Mutating a minibinder against a spider MATH domain-containing protein

The target is a MATH domain-containing protein from Araneidae, possibly a single domain of it: MSSGATPTVTARKEKISNGHNVHYRLTVPNIHTLQAWPFAQTYRTNCQDLPSSWRFEMTFHGMAQDSSVSFSFFLKRKKSKNSIVNGALFRATVWVAFTTVNGSPIFPPTVFSKDILSPGEEILKSVETIPPLSDMGQFLGQELVVEISIMIRFCHTEG

The starting minibinder is: MSEKSMIEELIEQFIKVIKEASKQPPKNKKRIFEFLEYMLKTFLFLIEEEIEDERRRRRRRRR

Modelled complex:
Amino acid sequence: MSSGATPTVTARKEKISNGHNVHYRLTVPNIHTLQAWPFAQTYRTNCQDLPSSWRFEMTFHGMAQDSSVSFSFFLKRKKSKNSIVNGALFRATVWVAFTTVNGSPIFPPTVFSKDILSPGEEILKSVETIPPLSDMGQFLGQELVVEISIMIRFCHTEG
Amino acid sequence: MSEKSMIEELIEQFIKVIKEASKQPPKNKKRIFEFLEYMLKTFLFLIEEEIEDERRRRRRRRR
Repeated sequence: MSSGATPTVTARKEKISNGHNVHYRLTVPNIHTLQAWPFAQTYRTNCQDLPSSWRFEMTFHGMAQDSSVSFSFFLKRKKSKNSIVNGALFRATVWVAFTTVNGSPIFPPTVFSKDILSPGEEILKSVETIPPLSDMGQFLGQELVVEISIMIRFCHTEG
Repeated sequence: MSEKSMIEELIEQFIKVIKEASKQPPKNKKRIFEFLEYMLKTFLFLIEEEIEDERRRRRRRRR
């Protein structure tokens, strides 16, 4: 009877017409758990044509007295042993949403994207004042769901 | 094997936010406005991304 109190993470990968997507669903017992458990994942697309590997991190920096929150998001392209893959251009798009377990929005979603030309290139997105829909006092003890989508495009042609 | 775009996901979230905002007491008008403004900026960003993605696809087909 172990592991009932820790955050849970599920992942669903899919191939799309010109790329690959992963959807992470992170469930935490409360928002302050995110400070103790920064979220980090390595995502491998496993594309048959141009496989790529990515490091994603999300860091919660805290909540202000007006209940606005601050996050940083990081996505880095990793080097491949295959030199042809290292020369490929990908478009990376990240979408992050925050809801209750019932799917009700808590914070507005954050989205960012970039053309990533070389291994080692990264996106760092800091969002310092994310307003909540309602007073976070109502949510301090509630479970929170973070949904994260990472889309890597242009690794293969549309079929 | 359904596939849902980020724009479709954002539209669904926007609808949920509007429904929740309609239930908020009037004292929360500033917070609701700020939330919706943020959502609109996010939506416009995704629209710009779709436009640029289509332009990129056209350039690749012509080469």

All structures here are modelled, and every statement about binding is a prediction drawn from those models rather than a measurement.

What does K16Y do in the binder's first helix? Predicted binding is weaker. K16 rests against the target's loop residue P105. Tyrosine removes the charge and replaces a flexible chain with a rigid ring, which may fit less well there, but the mutant's position on the target is too uncertain to tell.

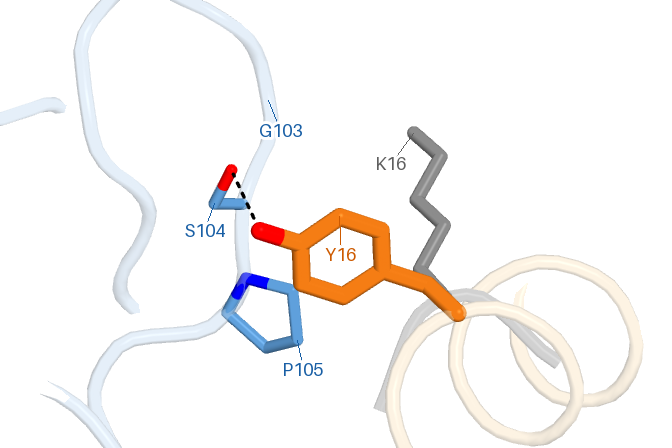
K16Y near the target's G103, S104 and P105, with the old side chain gray, the new one orange and target residues blue. These views use one predicted model apiece and draw its polar contacts as dashes; only those that persist from model to model count as bonds in the text.

What happens with L10V, in the same helix? It is predicted to weaken binding. L10 reaches the target's P109, and valine, a carbon shorter, may fall short in this setting. The mutant has no reliable placement in which to check that.

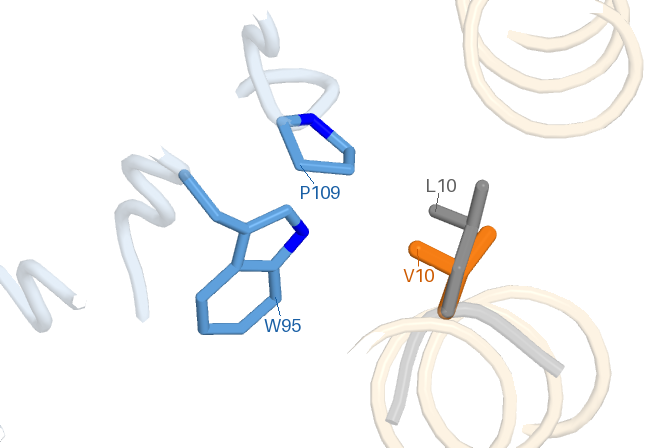
L10V with the target's W95 and P109.

How do F35Y and R60W fare together in the second helix? Predicted binding weakens. F35 lies in a nonpolar patch formed by the target's I106, F107, P108, P132 and L133, while R60 touches target F154. One mutation adds a hydroxyl and the other trades charge for bulk. With the modelled complex uncertain, this round cannot separate their effects.

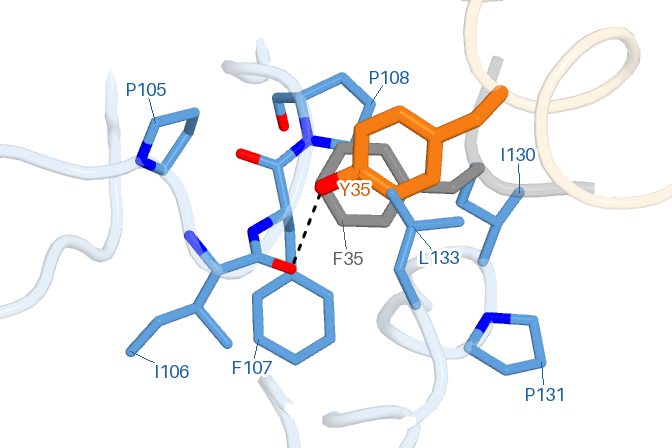
F35Y beside the target's P105 to P108, I130, P131 and L133.

What about F35I with R56N and R60A? Predicted binding is much weaker, and the binder's placement is unclear. Isoleucine takes the aromatic ring out of that patch. The other mutations remove two arginines that touch the target's F154, one of which, R56, also forms a salt bridge with target D115. Any of these losses could contribute.

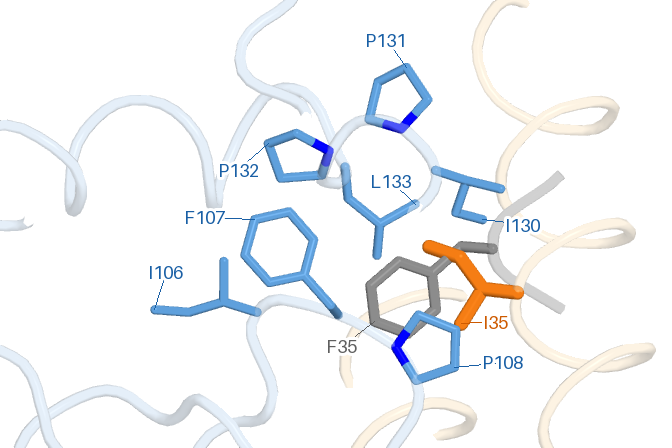
F35I with the target's I106 to P108 and I130 to L133.

What does F35V do alone? It is predicted to be very harmful. No dependable complex emerges, but the single mutation shows that this position matters. Valine is nonpolar yet small, and probably cannot span the two target loops that phenylalanine touches. The starting sequence remains the working design.

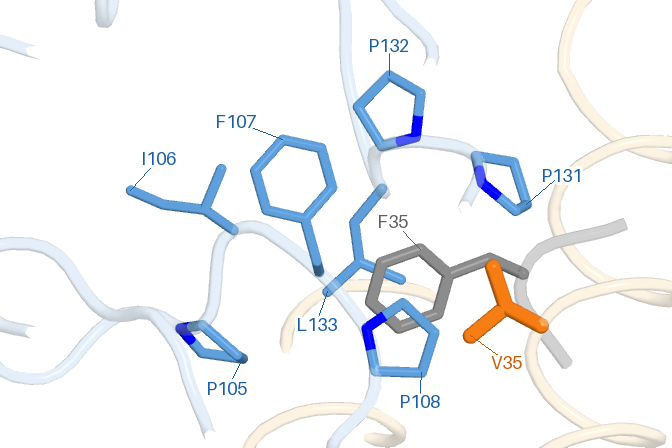
F35V among the target's P105 to P108 and P131 to L133.

What follows from S5D in the first helix and E48K in the second? Predicted binding is stronger, and the pair enters the working design. Neither position holds a lasting contact with the target, before or after. Nearby, the binder's M1 gains a backbone hydrogen bond to target E14 and touches S149, while target M151 exchanges binder M6 for E3 as a neighbor. The altered charges may act indirectly, for instance by steadying the helices, but the contacts give no clear cause.

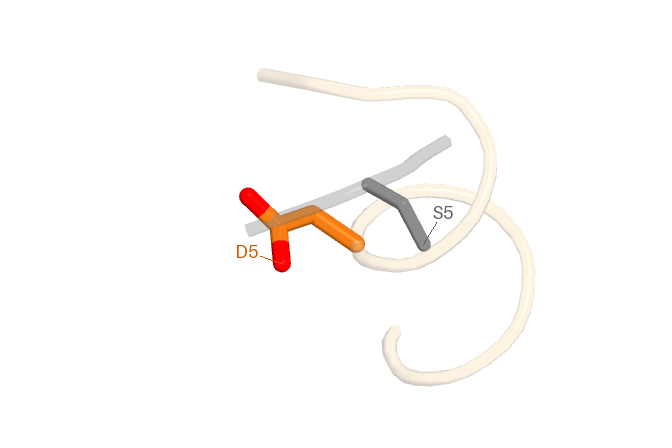
S5D, with no target residue near enough to be drawn.

How does E34R, in the second helix, compare with this working design? It is predicted to strengthen binding and is carried forward. Both side chains lie against the target's P131, but the charge is reversed. Binder R31 gains a hydrogen bond to the backbone of target L133, and binder E49 no longer sits close to the like-charged target D115. These small adjustments may explain the gain, since R34 itself finds no new partner.

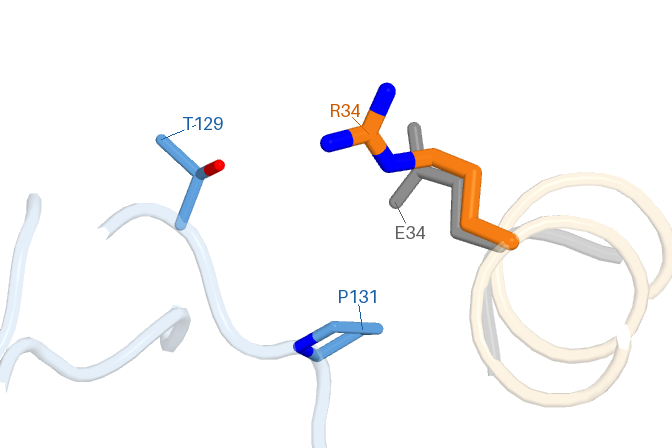
E34R with the target's T129 and P131.

What is the effect of F35M? Predicted binding is far weaker. Methionine keeps the target's F107, P108 and L133 and reaches I130, but loses P105, I106 and P132. Binder R31 also leaves target P132 and S134. A slender, flexible chain seems a poor substitute for a broad ring between these proline-rich loops.

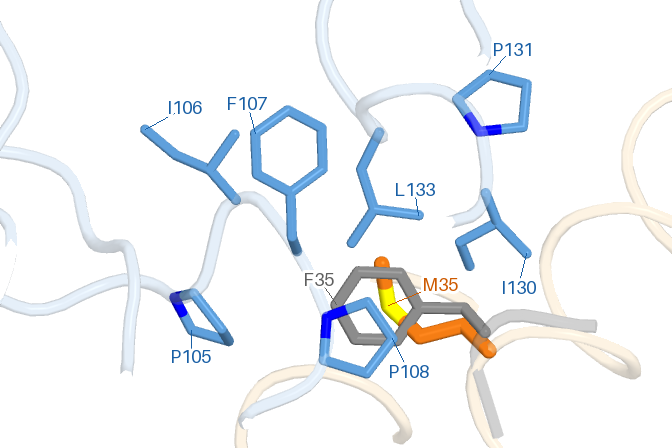
F35M beside the target's P105 to P108, I130, P131 and L133.

What about Y38R and R56Y, both in the second helix? Together they are predicted to weaken binding greatly. Y38 touches the target's P108, I130 and P131; arginine loses P131 and brings charge to a nonpolar surface. Binder V17 and E20 also lose target L133. Position 56 looks improved locally, swapping closeness to the like-charged target R153 for contact with F154. Y38R is therefore the likelier cause, though it is not isolated.

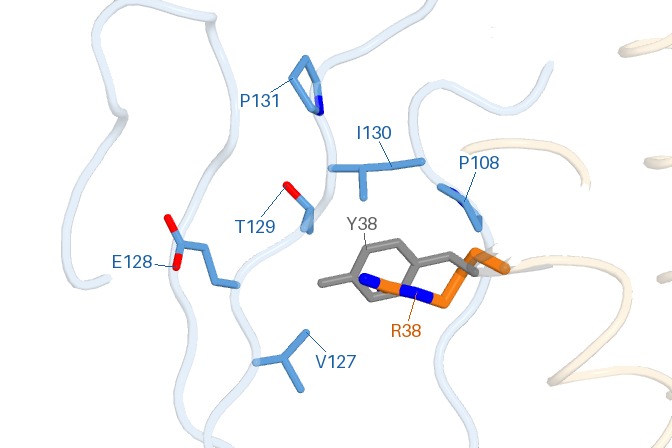
Y38R with the target's P108 and V127 to P131.

What if R56Y is instead paired with Q24R, in the loop between the helices? Predicted binding is weaker. Y56 again meets the target's F154. Q24 hydrogen-bonds to target S134 and the backbone of L133, whereas R24 makes no lasting contact, and the first helix loses some contact with target W95, P105 and L133. Either mutation could be responsible. The milder loss than in the previous round adds to the suspicion about Y38R.

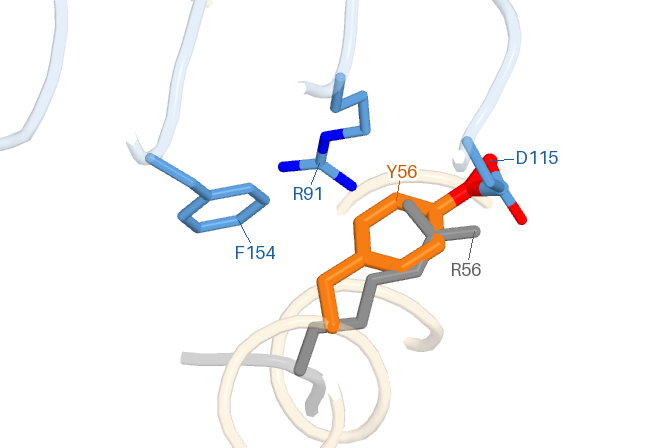
R56Y near the target's R91, D115 and F154, with the old binder superimposed on the new pose.

How does F35Y behave by itself? It is predicted to be harmless, with binding about unchanged, and the working design keeps phenylalanine. Tyrosine preserves most of the ring's contacts, trades the target's P105 for P131, and hydrogen-bonds to the backbone of target F107. The aromatic ring thus seems to be what counts. This also points to R60W in the third round, although the background sequence has since changed.

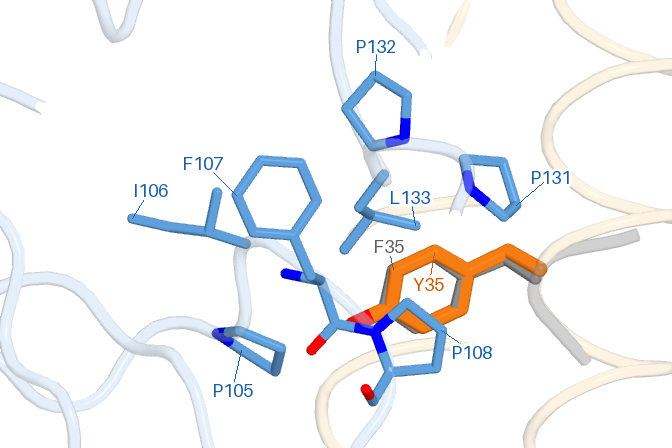
F35Y among the target's P105 to P108 and P131 to L133.

What comes of combining E3L, L10V and Q24R? The combination is predicted to be helpful and becomes the working design. L3 gives up glutamate's salt bridge with the target's R153 but stays against M151, a natural partner for leucine. V10 keeps target W95 and loses P109, and R24 again forfeits the loop's hydrogen bonds. Meanwhile binder R31 gains target I130 and a hydrogen bond to the S134 backbone, and binder I32 meets L133. Because L10V and Q24R appeared in earlier losses, E3L is a tempting explanation, but it is never tested alone and the effects may depend on one another.

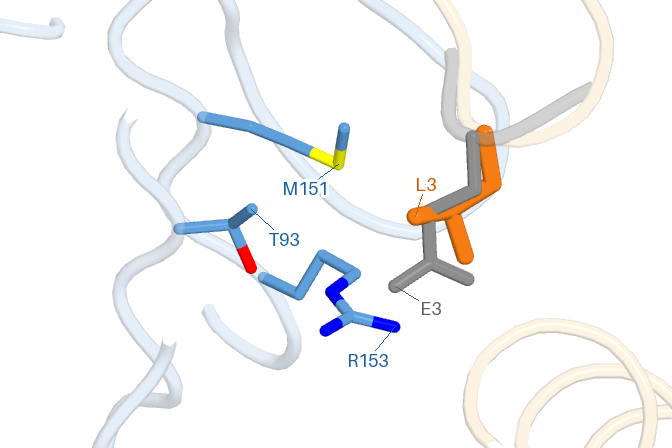
E3L with the target's T93, M151 and R153.

What do the conservative mutations V17L, R56K and R60K do? They are predicted to weaken binding. The lysines retain the arginines' contacts with the target's F154 and T157. In the first helix, V17 sits against target P132 and L133, while the longer leucine only grazes P105 and L133. Binder M6, Q13 and E20 lose contacts too, so leucine may be displacing that helix, though the lysines cannot be cleared.

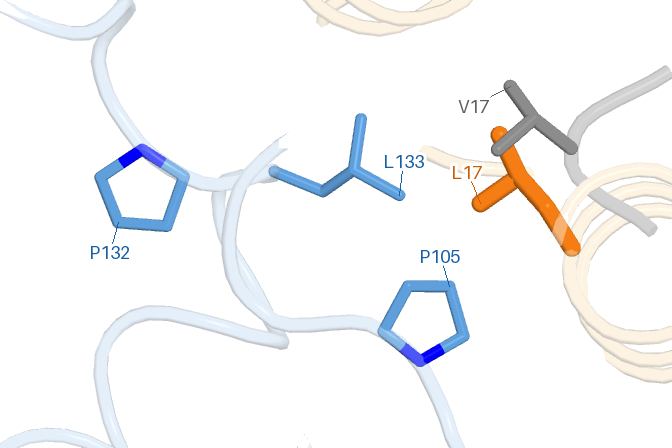
V17L with the target's P105, P132 and L133.

How do M6E and R57Y fare, at opposite ends of the binder? Predicted binding is much weaker. M6 covers the target's strand residues T93 and W95. Glutamate gains a hydrogen bond to target S149 but loses T93 and puts a charge beside the tryptophan, which binder M1 and V10 no longer touch. Y57 cannot keep arginine's salt bridge and only brushes target E158. Both changes plausibly carry a cost.

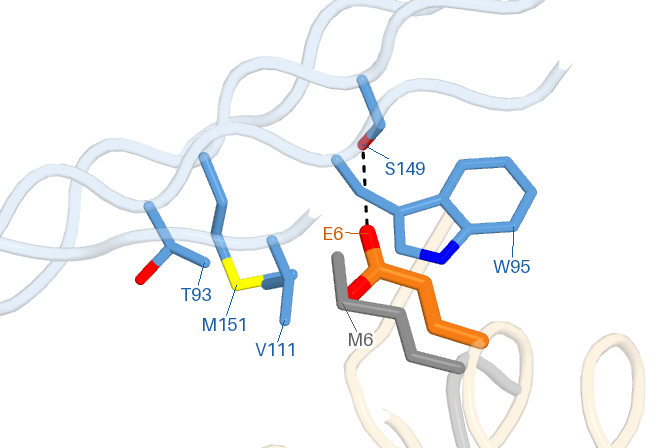
M6E with the target's T93, W95, V111, S149 and M151.

What about T42V, F45Y and D53E along the second helix? They are predicted to be very harmful, and the model cannot place the mutant with confidence. T42 only skims the target's V111, while F45 lies on V111 and F112, where an added hydroxyl may be unwelcome. D53 hydrogen-bonds to target N18 and forms a salt bridge with R153, a geometry that longer glutamate could upset. The blame cannot be divided.

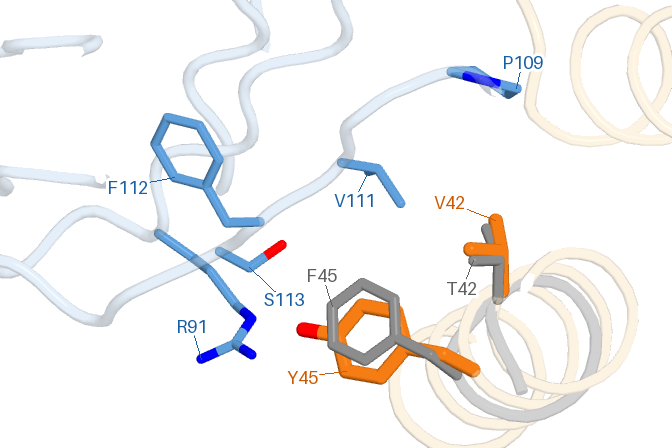
F45Y and T42V near the target's R91, P109 and V111 to S113, with the variant superimposed on the earlier design's pose.

What results from E9L, M39F and E49P? Predicted binding is far weaker, with no trustworthy arrangement of the complex. E9 touches the target's W95 and M39 touches P109, where phenylalanine might crowd. E49P is the leading suspect on chemical grounds, since it removes salt bridges to target R91 and R153 and puts a helix-breaking proline within the second helix.

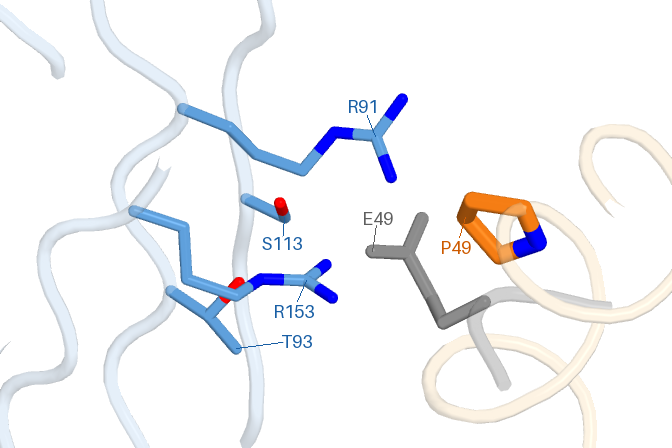
E49P with the target's R91, T93, S113 and R153.

What does F35D do? It is predicted to weaken binding severely, leaving the binder's position unresolved. F35 now lies against the target's P108 and P132. Aspartate is short and charged, so it probably neither fills this nonpolar site nor finds a partner there.

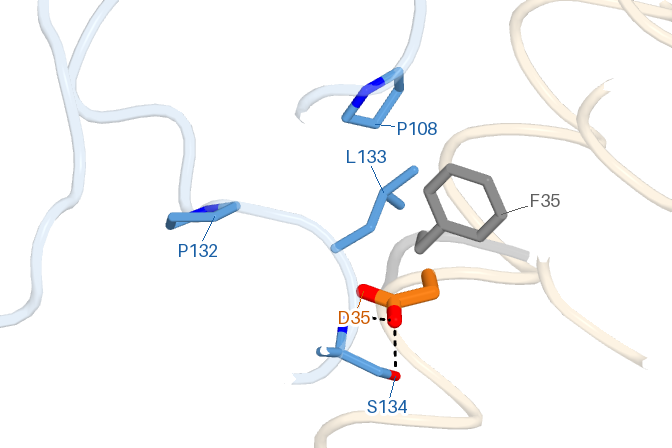
F35D with the target's P108 and P132 to S134.

How do Q13F, L46M and R60K fare together? Predicted binding is much weaker. In the first helix, F13 adds the target's F107 and P108 to glutamine's contacts with P105 and P109. M46 stays on target V111, and K60 leaves T157 to graze F154. Elsewhere, binder V10 loses target W95, R31 loses its hydrogen bond to S134, and D53 lies less closely against R153. The new ring may gain local contact at the expense of the overall fit, but no single cause is established.

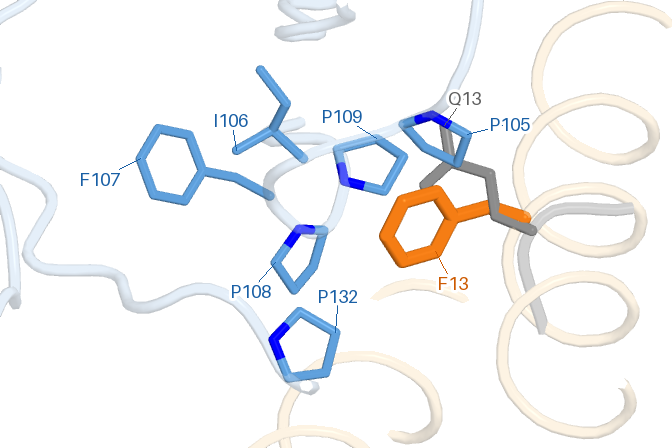
Q13F beside the target's P105 to P109 and P132.

The best design comes from the twelfth round and carries E3L, S5D, L10V, Q24R, E34R and E48K. Its predicted binding is far stronger than the start's, and its interface is modelled with confidence: MSLKDMIEEVIEQFIKVIKEASKRPPKNKKRIFRFLEYMLKTFLFLIKEEIEDERRRRRRRRR

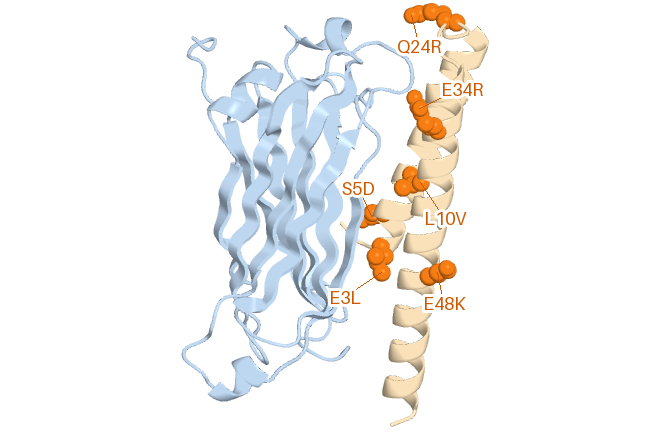
The whole final complex, with the target pale blue, the binder pale orange and side chains that differ from the start as orange spheres.

The predictions most clearly favor an aromatic ring at binder position 35, against the target's loops around P108 and P132. Phenylalanine or tyrosine serves, while valine, methionine and aspartate do badly. Arginine is favored over glutamate at binder position 34.

The remaining preferences rest on modelled contacts and grouped mutations. Binder L3, M6 and V10 provide nonpolar cover for the target's M151, T93 and W95. Compact V17 and I32 meet target P132 and L133, where binder R31 adds a hydrogen bond to the neighboring S134 backbone. Binder Y38, M39, F45 and L46 supply aromatic and aliphatic surfaces along target P108 to F112. Further along, the predictions favor keeping acidic E49 and D53 opposite the target's R91 and R153, and basic R57 opposite its E158. They argue against new charges at binder positions 6, 35 and 38, extra bulk at 13, 16 and 17, and proline within the second helix.